Nanobody variants against a bacterial YlxR domain-containing protein

The target was a bacterial YlxR domain-containing protein: MSAAKARPRPKHAPQRTCVGCGSTSAKRELIRLVRTPAGEVEPDPTGKRPGRGAYLCHNPECWERAIKKGRLENALSTRLSPYDLETILRFRAERLRAELS

The starting nanobody, numbered sequentially along its chain, was: AVQLQASGGGFVQPGGSLRLSCAASGFTISIYAMGWFRQAPGKEREFVSAISPAVGLAYYADSVKGRFTISRDNSKNTVYLQMNSLRAEDTATYYCARTPYFDFSGILSPSTVDVWGQGTQVTVSS

Folding the sequences together gives this model.
Amino acid sequence: MSAAKARPRPKHAPQRTCVGCGSTSAKRELIRLVRTPAGEVEPDPTGKRPGRGAYLCHNPECWERAIKKGRLENALSTRLSPYDLETILRFRAERLRAELS
Amino acid sequence: AVQLQASGGGFVQPGGSLRLSCAASGFTISIYAMGWFRQAPGKEREFVSAISPAVGLAYYADSVKGRFTISRDNSKNTVYLQMNSLRAEDTATYYCARTPYFDFSGILSPSTVDVWGQGTQVTVSS
Repeated sequence: MSAAKARPRPKHAPQRTCVGCGSTSAKRELIRLVRTPAGEVEPDPTGKRPGRGAYLCHNPECWERAIKKGRLENALSTRLSPYDLETILRFRAERLRAELS
Repeated sequence: AVQLQASGGGFVQPGGSLRLSCAASGFTISIYAMGWFRQAPGKEREFVSAISPAVGLAYYADSVKGRFTISRDNSKNTVYLQMNSLRAEDTATYYCARTPYFDFSGILSPSTVDVWGQGTQVTVSS
């Protein structure tokens, strides 16, 4: 079953919107990506890195949509190099594997 | 619809070569880890090779290193497996696979695969 019921929105947790699907979720349930001052794109697992961020669900389809449609580049105002892409996709994969355990 | 179409199998003598192709539709292959598995009759499906997302680093099972080469053509949304110096033990059905689960070891478990191709038969016999 690919579709899930809408989650109740927690009223006391910060909310962010996934750039892939447009759904709003608690910030801690999303993966934050940031553009560094050097112009690289990196995951921000603690949420503490300074700068503009973009948020994505763990769902691979959200990542494909965000990358294929240029939404991630627009949100971060930068282009994604092949190395940026591998870095962030590797992080997503590790995060997905950890959640399966 | 998300699909993987594997092709290029056939009959070949020991020492021969074959090139398998895996055409993907419904998704962009460079966003996933892609790989090849094989299954001989009476055996479990086993990992053969993988290519990482984005940069495209290649990984191989020990039994095929130096003989097989995985590659990817993003413009054709297709993954390839060049198989050289084929041996009788390479006889199997070969399956193309997509997985969102990629670790740095480069070895993929069948349990991590979320899309399978239909497989193509490779038979190595004198």

Every structure here was predicted, and every binding outcome was computed from those models rather than measured.

Step 1 changed the binder's Tyr32 to Phe and Ala54 to Val. Tyr32, in CDR1, had rested on target Pro60 and hydrogen-bonded to Glu64, while Ala54, in CDR2, lay against target Leu85 and Glu86. The variant ranked worse than the start and was dropped. It had no reliable pose, perhaps because of the missing hydroxyl or the bulkier valine.

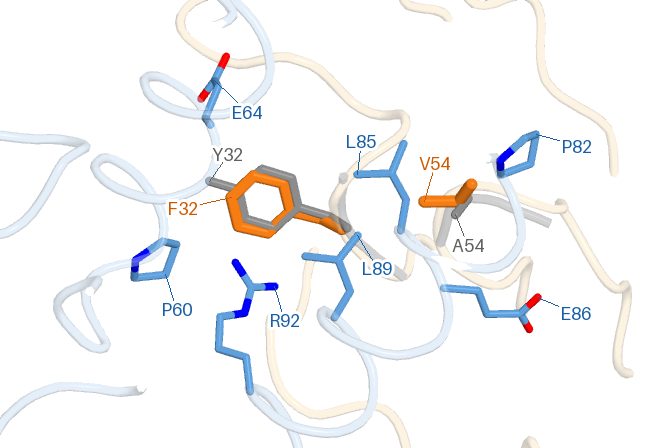
Tyr32 to Phe and Ala54 to Val, with old side chains gray, new ones orange, and target residues, including Pro60, Glu64 and Glu86, blue. These views use one predicted model apiece and draw its polar contacts as dashes; the description keeps to bonds found in a majority of the models.

Step 2 combined Ile31 to Thr in CDR1 with Phe104 to Glu in CDR3. Ile31 had touched target Glu64 and Ile67 and made a backbone hydrogen bond to Arg92; Phe104 had met target Arg90 and Glu94. The modelled interface improved greatly, making this the current lead. Thr31 kept target Ile67, and Glu104 kept target Arg90. Binder Phe102 gained packing on target Leu89 and Ala93, and binder Ala54 a backbone hydrogen bond to Glu86, although binder Thr28 lost a bond to Glu64. Smaller, more polar residues may have let the loops settle, but neither mutation was tested alone.

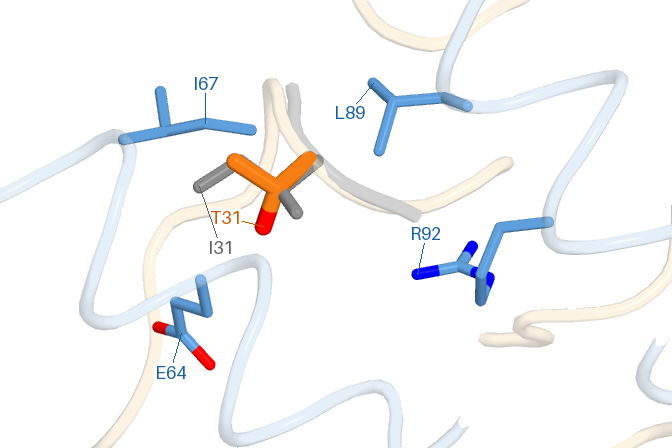
Ile31 to Thr beside target Glu64, Ile67, Leu89 and Arg92.

Step 3 tried Thr28 to His and Pro53 to Thr. Thr28 had a backbone hydrogen bond to target Glu64, and Pro53 sat on target Leu89. The pair scored far below the current lead and could not be placed confidently. Losing proline's rigidity may have loosened CDR2.

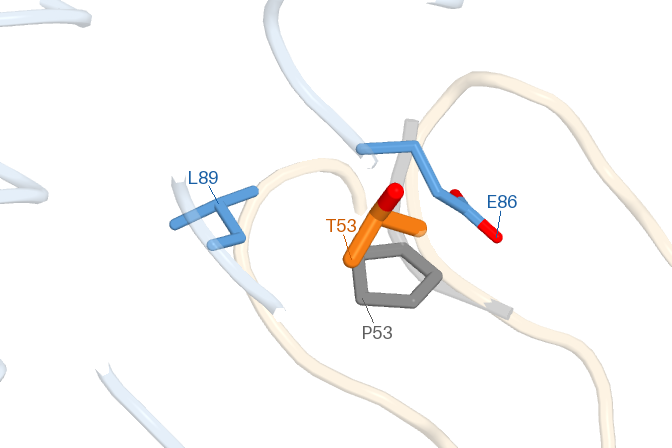
Pro53 to Thr, overlaid on the earlier pose, near target Glu86 and Leu89.

Step 4 made Val55 to Tyr and Glu104 to Asp. Val55 had contacted target Pro82 and Glu86, with a backbone hydrogen bond to the latter, and Glu104 lay against target Arg90. Binding was predicted to weaken sharply. Asp104 formed a salt bridge with that arginine and Tyr55 kept its packing, but binder positions 54 and 55 lost their backbone bonds to Glu86, and binder Tyr32 its bond to Glu64. The salt bridge apparently could not offset those losses.

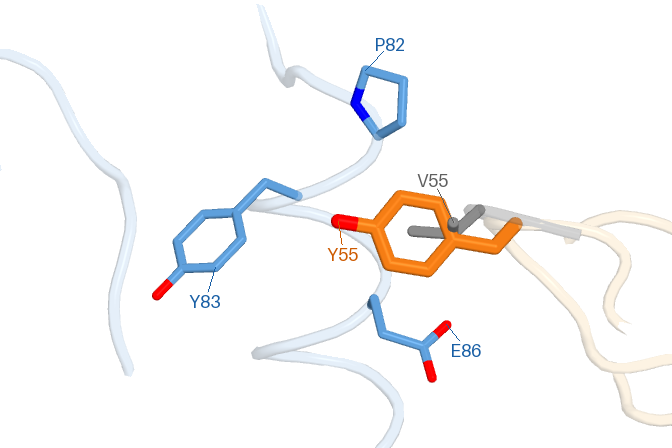
Val55 to Tyr beside target Pro82, Tyr83 and Glu86.

In step 5, Tyr32 to Arg replaced the ring that met target Pro60 and Glu64. This ranked far worse, with no dependable pose. Although arginine could in principle pair with the glutamate, the site seemed to prefer tyrosine's shape and hydroxyl.

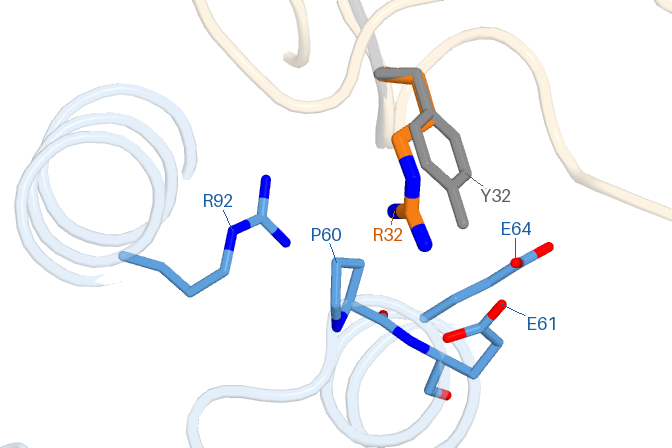
Tyr32 to Arg, overlaid on the earlier pose, near target Pro60, Glu61 and Glu64.

Step 6 paired Ser30 to Arg with Ser52 to Gly. Ser30 had only grazed target Leu89, whereas Ser52 hydrogen-bonded to target Glu86. The mutations were predicted to destabilize the complex severely. No trustworthy pose emerged, so added bulk and a lost hydrogen bond both remained possible causes.

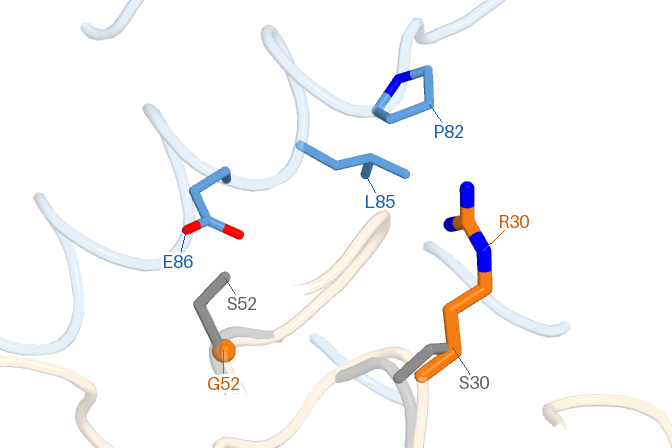
Ser30 to Arg and Ser52 to Gly, overlaid on the earlier pose, with target Pro82, Leu85 and Glu86.

Step 7 altered CDR3 with Tyr101 to Val and Phe102 to Gln. Tyr101 had covered target Leu96, Arg97 and Leu100, and Phe102 target Leu89, Arg90 and Ala93. The result fell far below the current lead. Its placement was uncertain, plausibly because removing both rings stripped too much nonpolar surface from this helical patch.

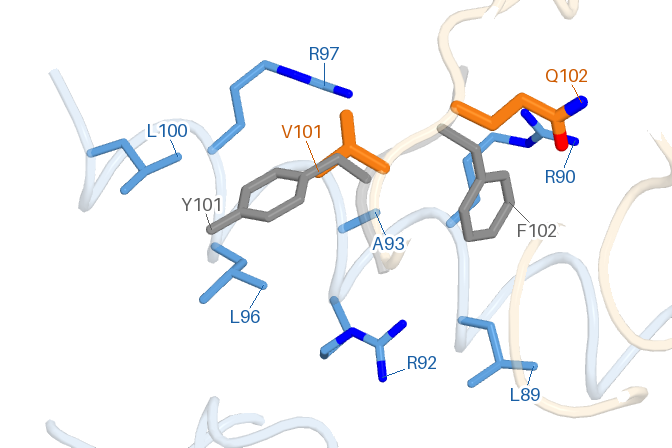
Tyr101 to Val and Phe102 to Gln, overlaid on the earlier pose, along target Leu89, Ala93 and Leu96.

Step 8 introduced Thr31 to Asn, where threonine touched target Ile67, and Tyr101 to Trp, facing target Leu96, Arg97 and Leu100. The variant ranked far worse and lacked a credible pose. Tryptophan may have been too large, or asparagine too polar for its neighbour.

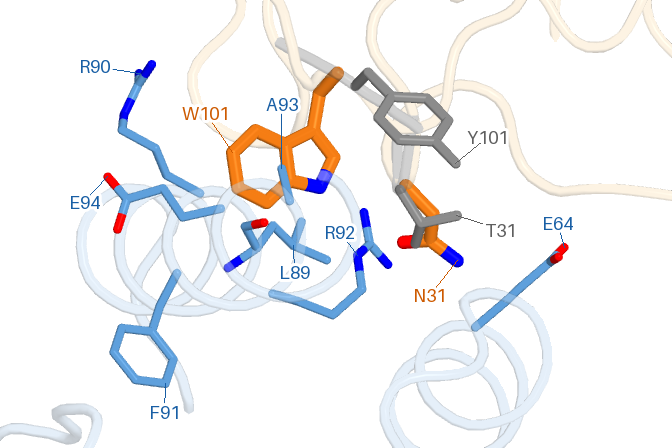
Thr31 to Asn and Tyr101 to Trp, overlaid on the earlier pose, with target Glu64, Leu89 and Arg92.

Step 9 changed Ser52 to Ile and Glu104 to Ala, residues that had respectively hydrogen-bonded to target Glu86 and leaned on target Arg90. Predicted binding weakened greatly, and the pose was unresolved. As in step 6, losing the serine hydroxyl was a plausible but unisolated cause.

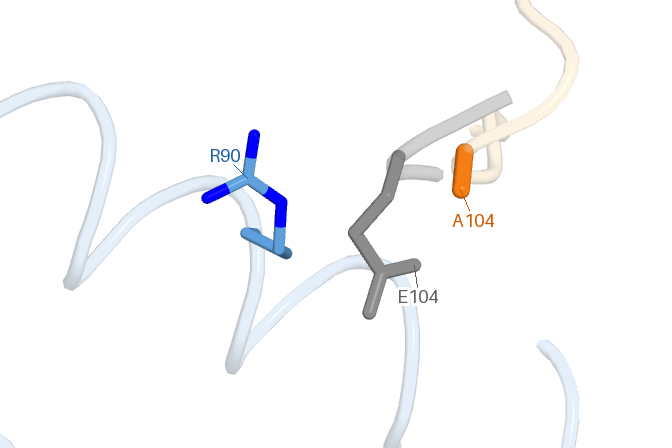
Glu104 to Ala beside target Arg90.

Step 10 made Tyr101 to Leu alone, at the contact with target Leu96, Arg97 and Leu100. It scored above the current lead and replaced it. Leu101 kept the first two partners and exchanged target Leu100 for Ala93. Target Glu64 gained packing and a hydrogen bond from binder Thr28 while losing its bond to binder Tyr32. Leucine probably fitted the helix surface more snugly than the longer ring.

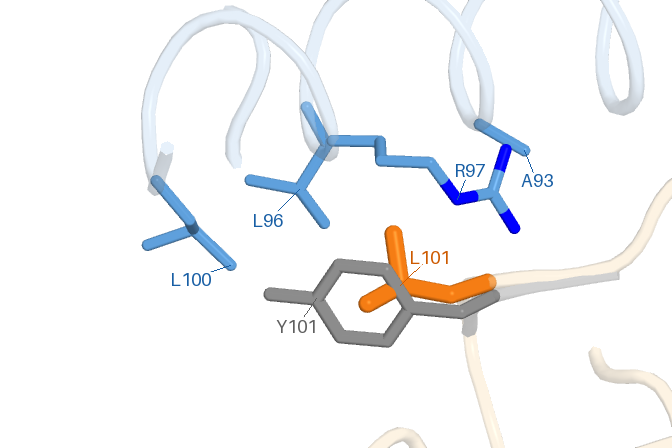
Tyr101 to Leu against target Ala93, Leu96, Arg97 and Leu100.

Step 11 tested Gly56 to Arg, at a CDR2 position that just brushed target Glu86. The modelled interface deteriorated. Arg56 found no lasting partner; binder Thr31 gained contacts with target Leu89 and Arg92, while binder Thr28 lost its packing on Glu64. The loop may have depended on glycine's backbone freedom.

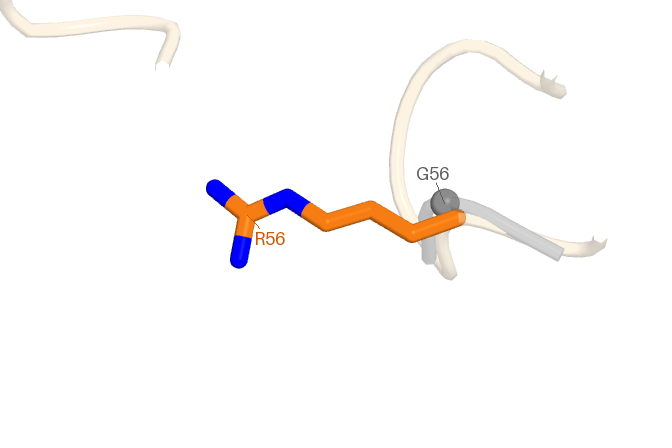
Gly56 to Arg, with no target residue close enough to draw.

Step 12 combined Leu101 to Tyr with Phe102 to Tyr. The leucine had met target Ala93, Leu96 and Arg97, and the phenylalanine target Leu89, Arg90 and Ala93. This ranked far worse, without a reliable pose. Because the variant differed from the step 2 design only at 102, the lost pose pointed to that added hydroxyl, perhaps unwelcome in a largely nonpolar site.

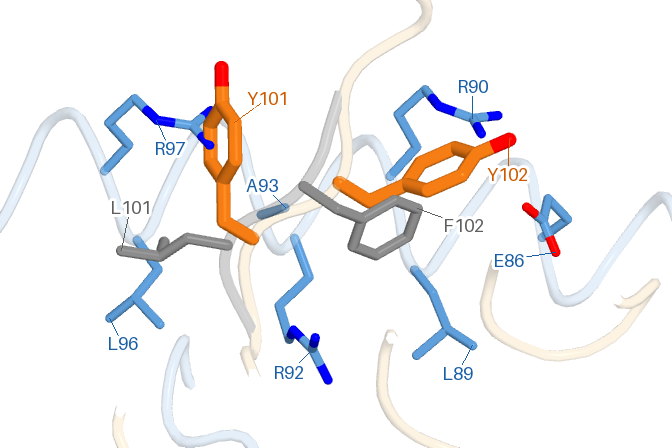
Leu101 to Tyr and Phe102 to Tyr, overlaid on the earlier pose, near target Leu89, Ala93 and Arg97.

Step 13 made Phe27 to Lys in CDR1, where the ring had scarcely reached target Glu64. The ranking was essentially unchanged, and the current lead stayed. Lys27 formed a salt bridge with target Glu61, and binder Thr31 and Asp103 added contacts, while binder Val55 left target Pro82. A peripheral charge pair may have offered little over exposure to water.

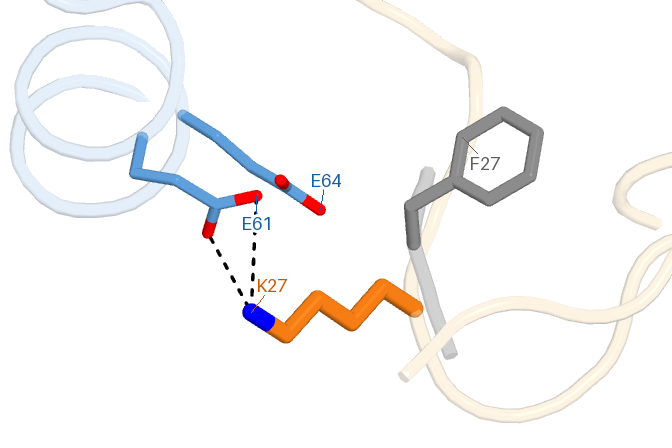
Phe27 to Lys beside target Glu61 and Glu64.

Step 14 joined Thr31 to Ile with Pro100 to Asp. Thr31 had touched target Ile67; Pro100, in CDR3, lay against target Pro60 and Leu96 with a backbone hydrogen bond to Arg92. The complex was predicted to be strongly destabilized. Ile31 packed more widely, but Asp100 retained only target Pro60, and hydrogen bonds shifted elsewhere. Putting a charge in place of a rigid, nonpolar ring was a likely cost, though not separately tested.

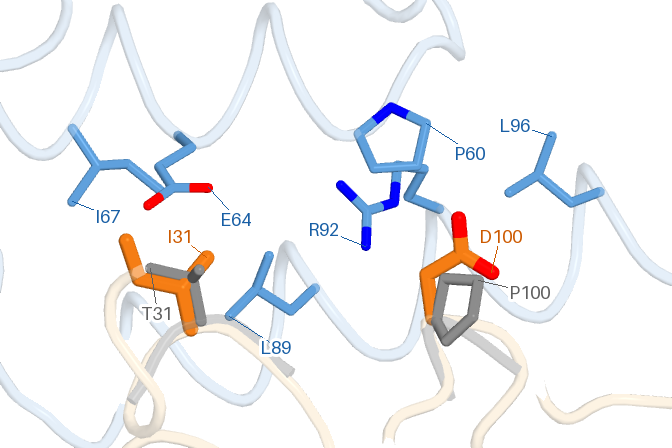
Thr31 to Ile and Pro100 to Asp among target Pro60, Ile67, Arg92 and Leu96.

Step 15 changed Leu57 to Thr and Glu104 to Arg. Leu57, in CDR2, had no consistent partner, and Glu104 by now only skimmed target Arg90. Binding was predicted to strengthen, and both mutations were carried forward. Thr57 likewise made no steady contact, while Arg104 lay against target Arg90 despite their like charges. Arginines can stack, but the contacts did not settle which mutation helped.

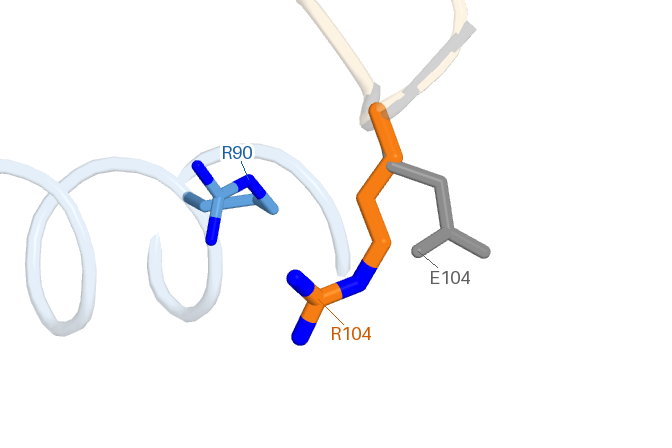
Glu104 to Arg beside target Arg90.

Step 16 tried Ala54 to Val with Phe102 to Gly. Ala54 had nestled among target Pro82, Leu85 and Glu86, and Phe102 against target Leu89, Arg90 and Ala93. The pair scored far below the current lead and gave no convincing pose. Deleting the ring probably removed important packing, and valine may have crowded its site.

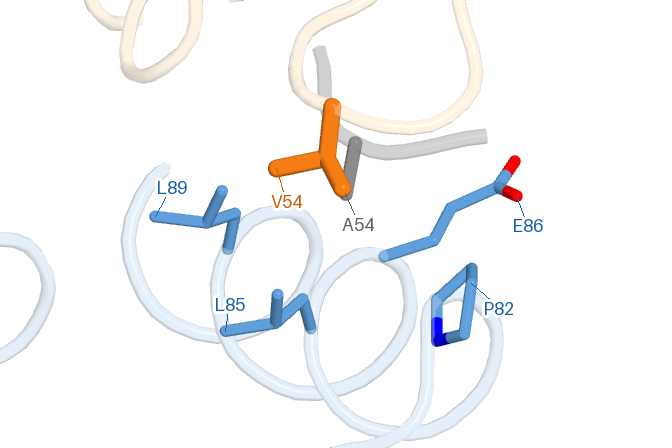
Ala54 to Val near target Pro82, Leu85, Glu86 and Leu89.

In step 17, Phe102 to His alone changed the ring lying on target Leu89, Arg90 and Ala93. It ranked worse. His102 lost that packing and made only a backbone hydrogen bond to target Arg97, suggesting that a smaller, polar ring could not substitute.

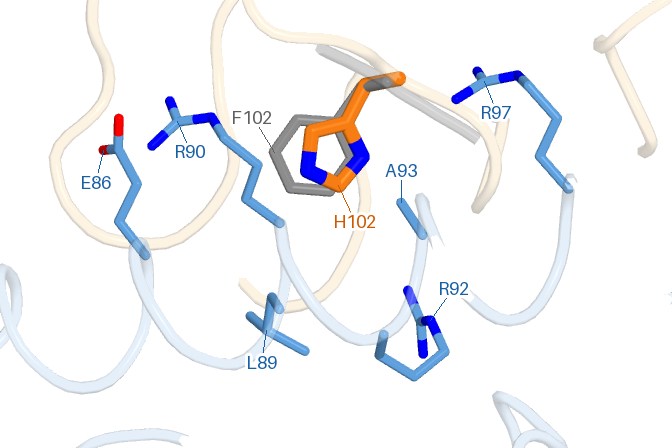
Phe102 to His near target Leu89, Arg90, Ala93 and Arg97.

Step 18 made Arg104 to Ile, at the contact with target Arg90. The modelled interface deteriorated. Ile104 had no persistent partner, although binder Val55 picked up target Tyr83. Arginine's reach apparently mattered more than relieving the charge repulsion.

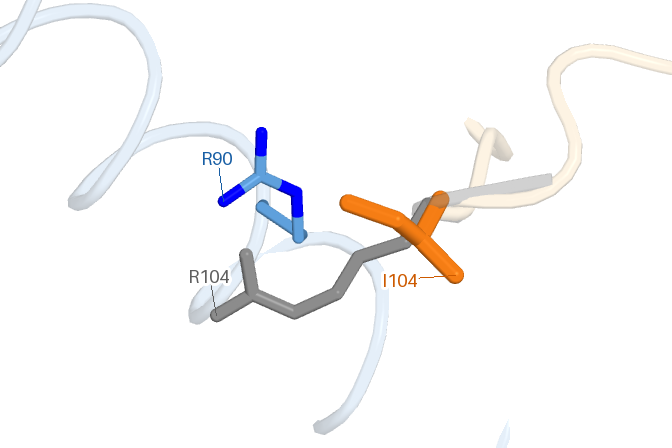
Arg104 to Ile beside target Arg90.

The best design came from step 15 and ranked far better than the start, with a confidently predicted interface. It carried Ile31 to Thr, Leu57 to Thr, Tyr101 to Leu and Phe104 to Arg: AVQLQASGGGFVQPGGSLRLSCAASGFTISTYAMGWFRQAPGKEREFVSAISPAVGTAYYADSVKGRFTISRDNSKNTVYLQMNSLRAEDTATYYCARTPLFDRSGILSPSTVDVWGQGTQVTVSS

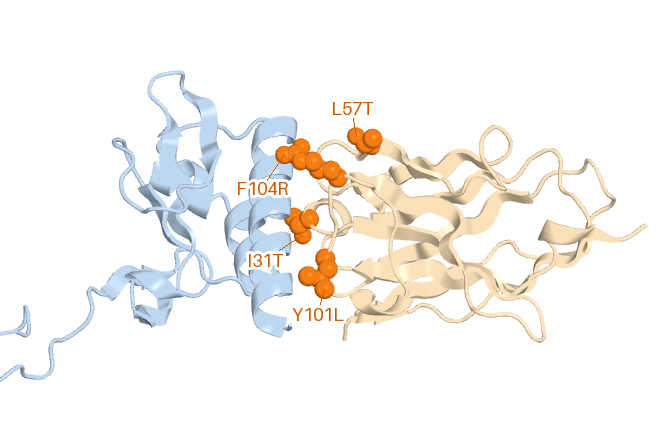
The final complex, with the target pale blue, the binder pale orange and side chains that differ from the start as orange spheres.

The predictions favored a nonpolar CDR3 stretch of Pro100, Leu101 and Phe102 along the target's helical surface from Leu89 to Arg97, with a long side chain at binder position 104 reaching target Arg90. In CDR1, they favored Thr28, Thr31 and Tyr32 around target Pro60, Glu64 and Ile67. In CDR2, they favored compact Ser52, Pro53, Ala54 and Val55, supplying close packing and hydrogen bonds around target Glu86.

The clearest things to avoid were histidine or tyrosine at binder position 102, arginine at 32 or 56, and isoleucine at 104. Extra bulk at 54 or 55, a charge at 100 and loss of Ser52 were also disfavored, though only in paired mutations. Neither variant that added a salt bridge was predicted to bind more strongly.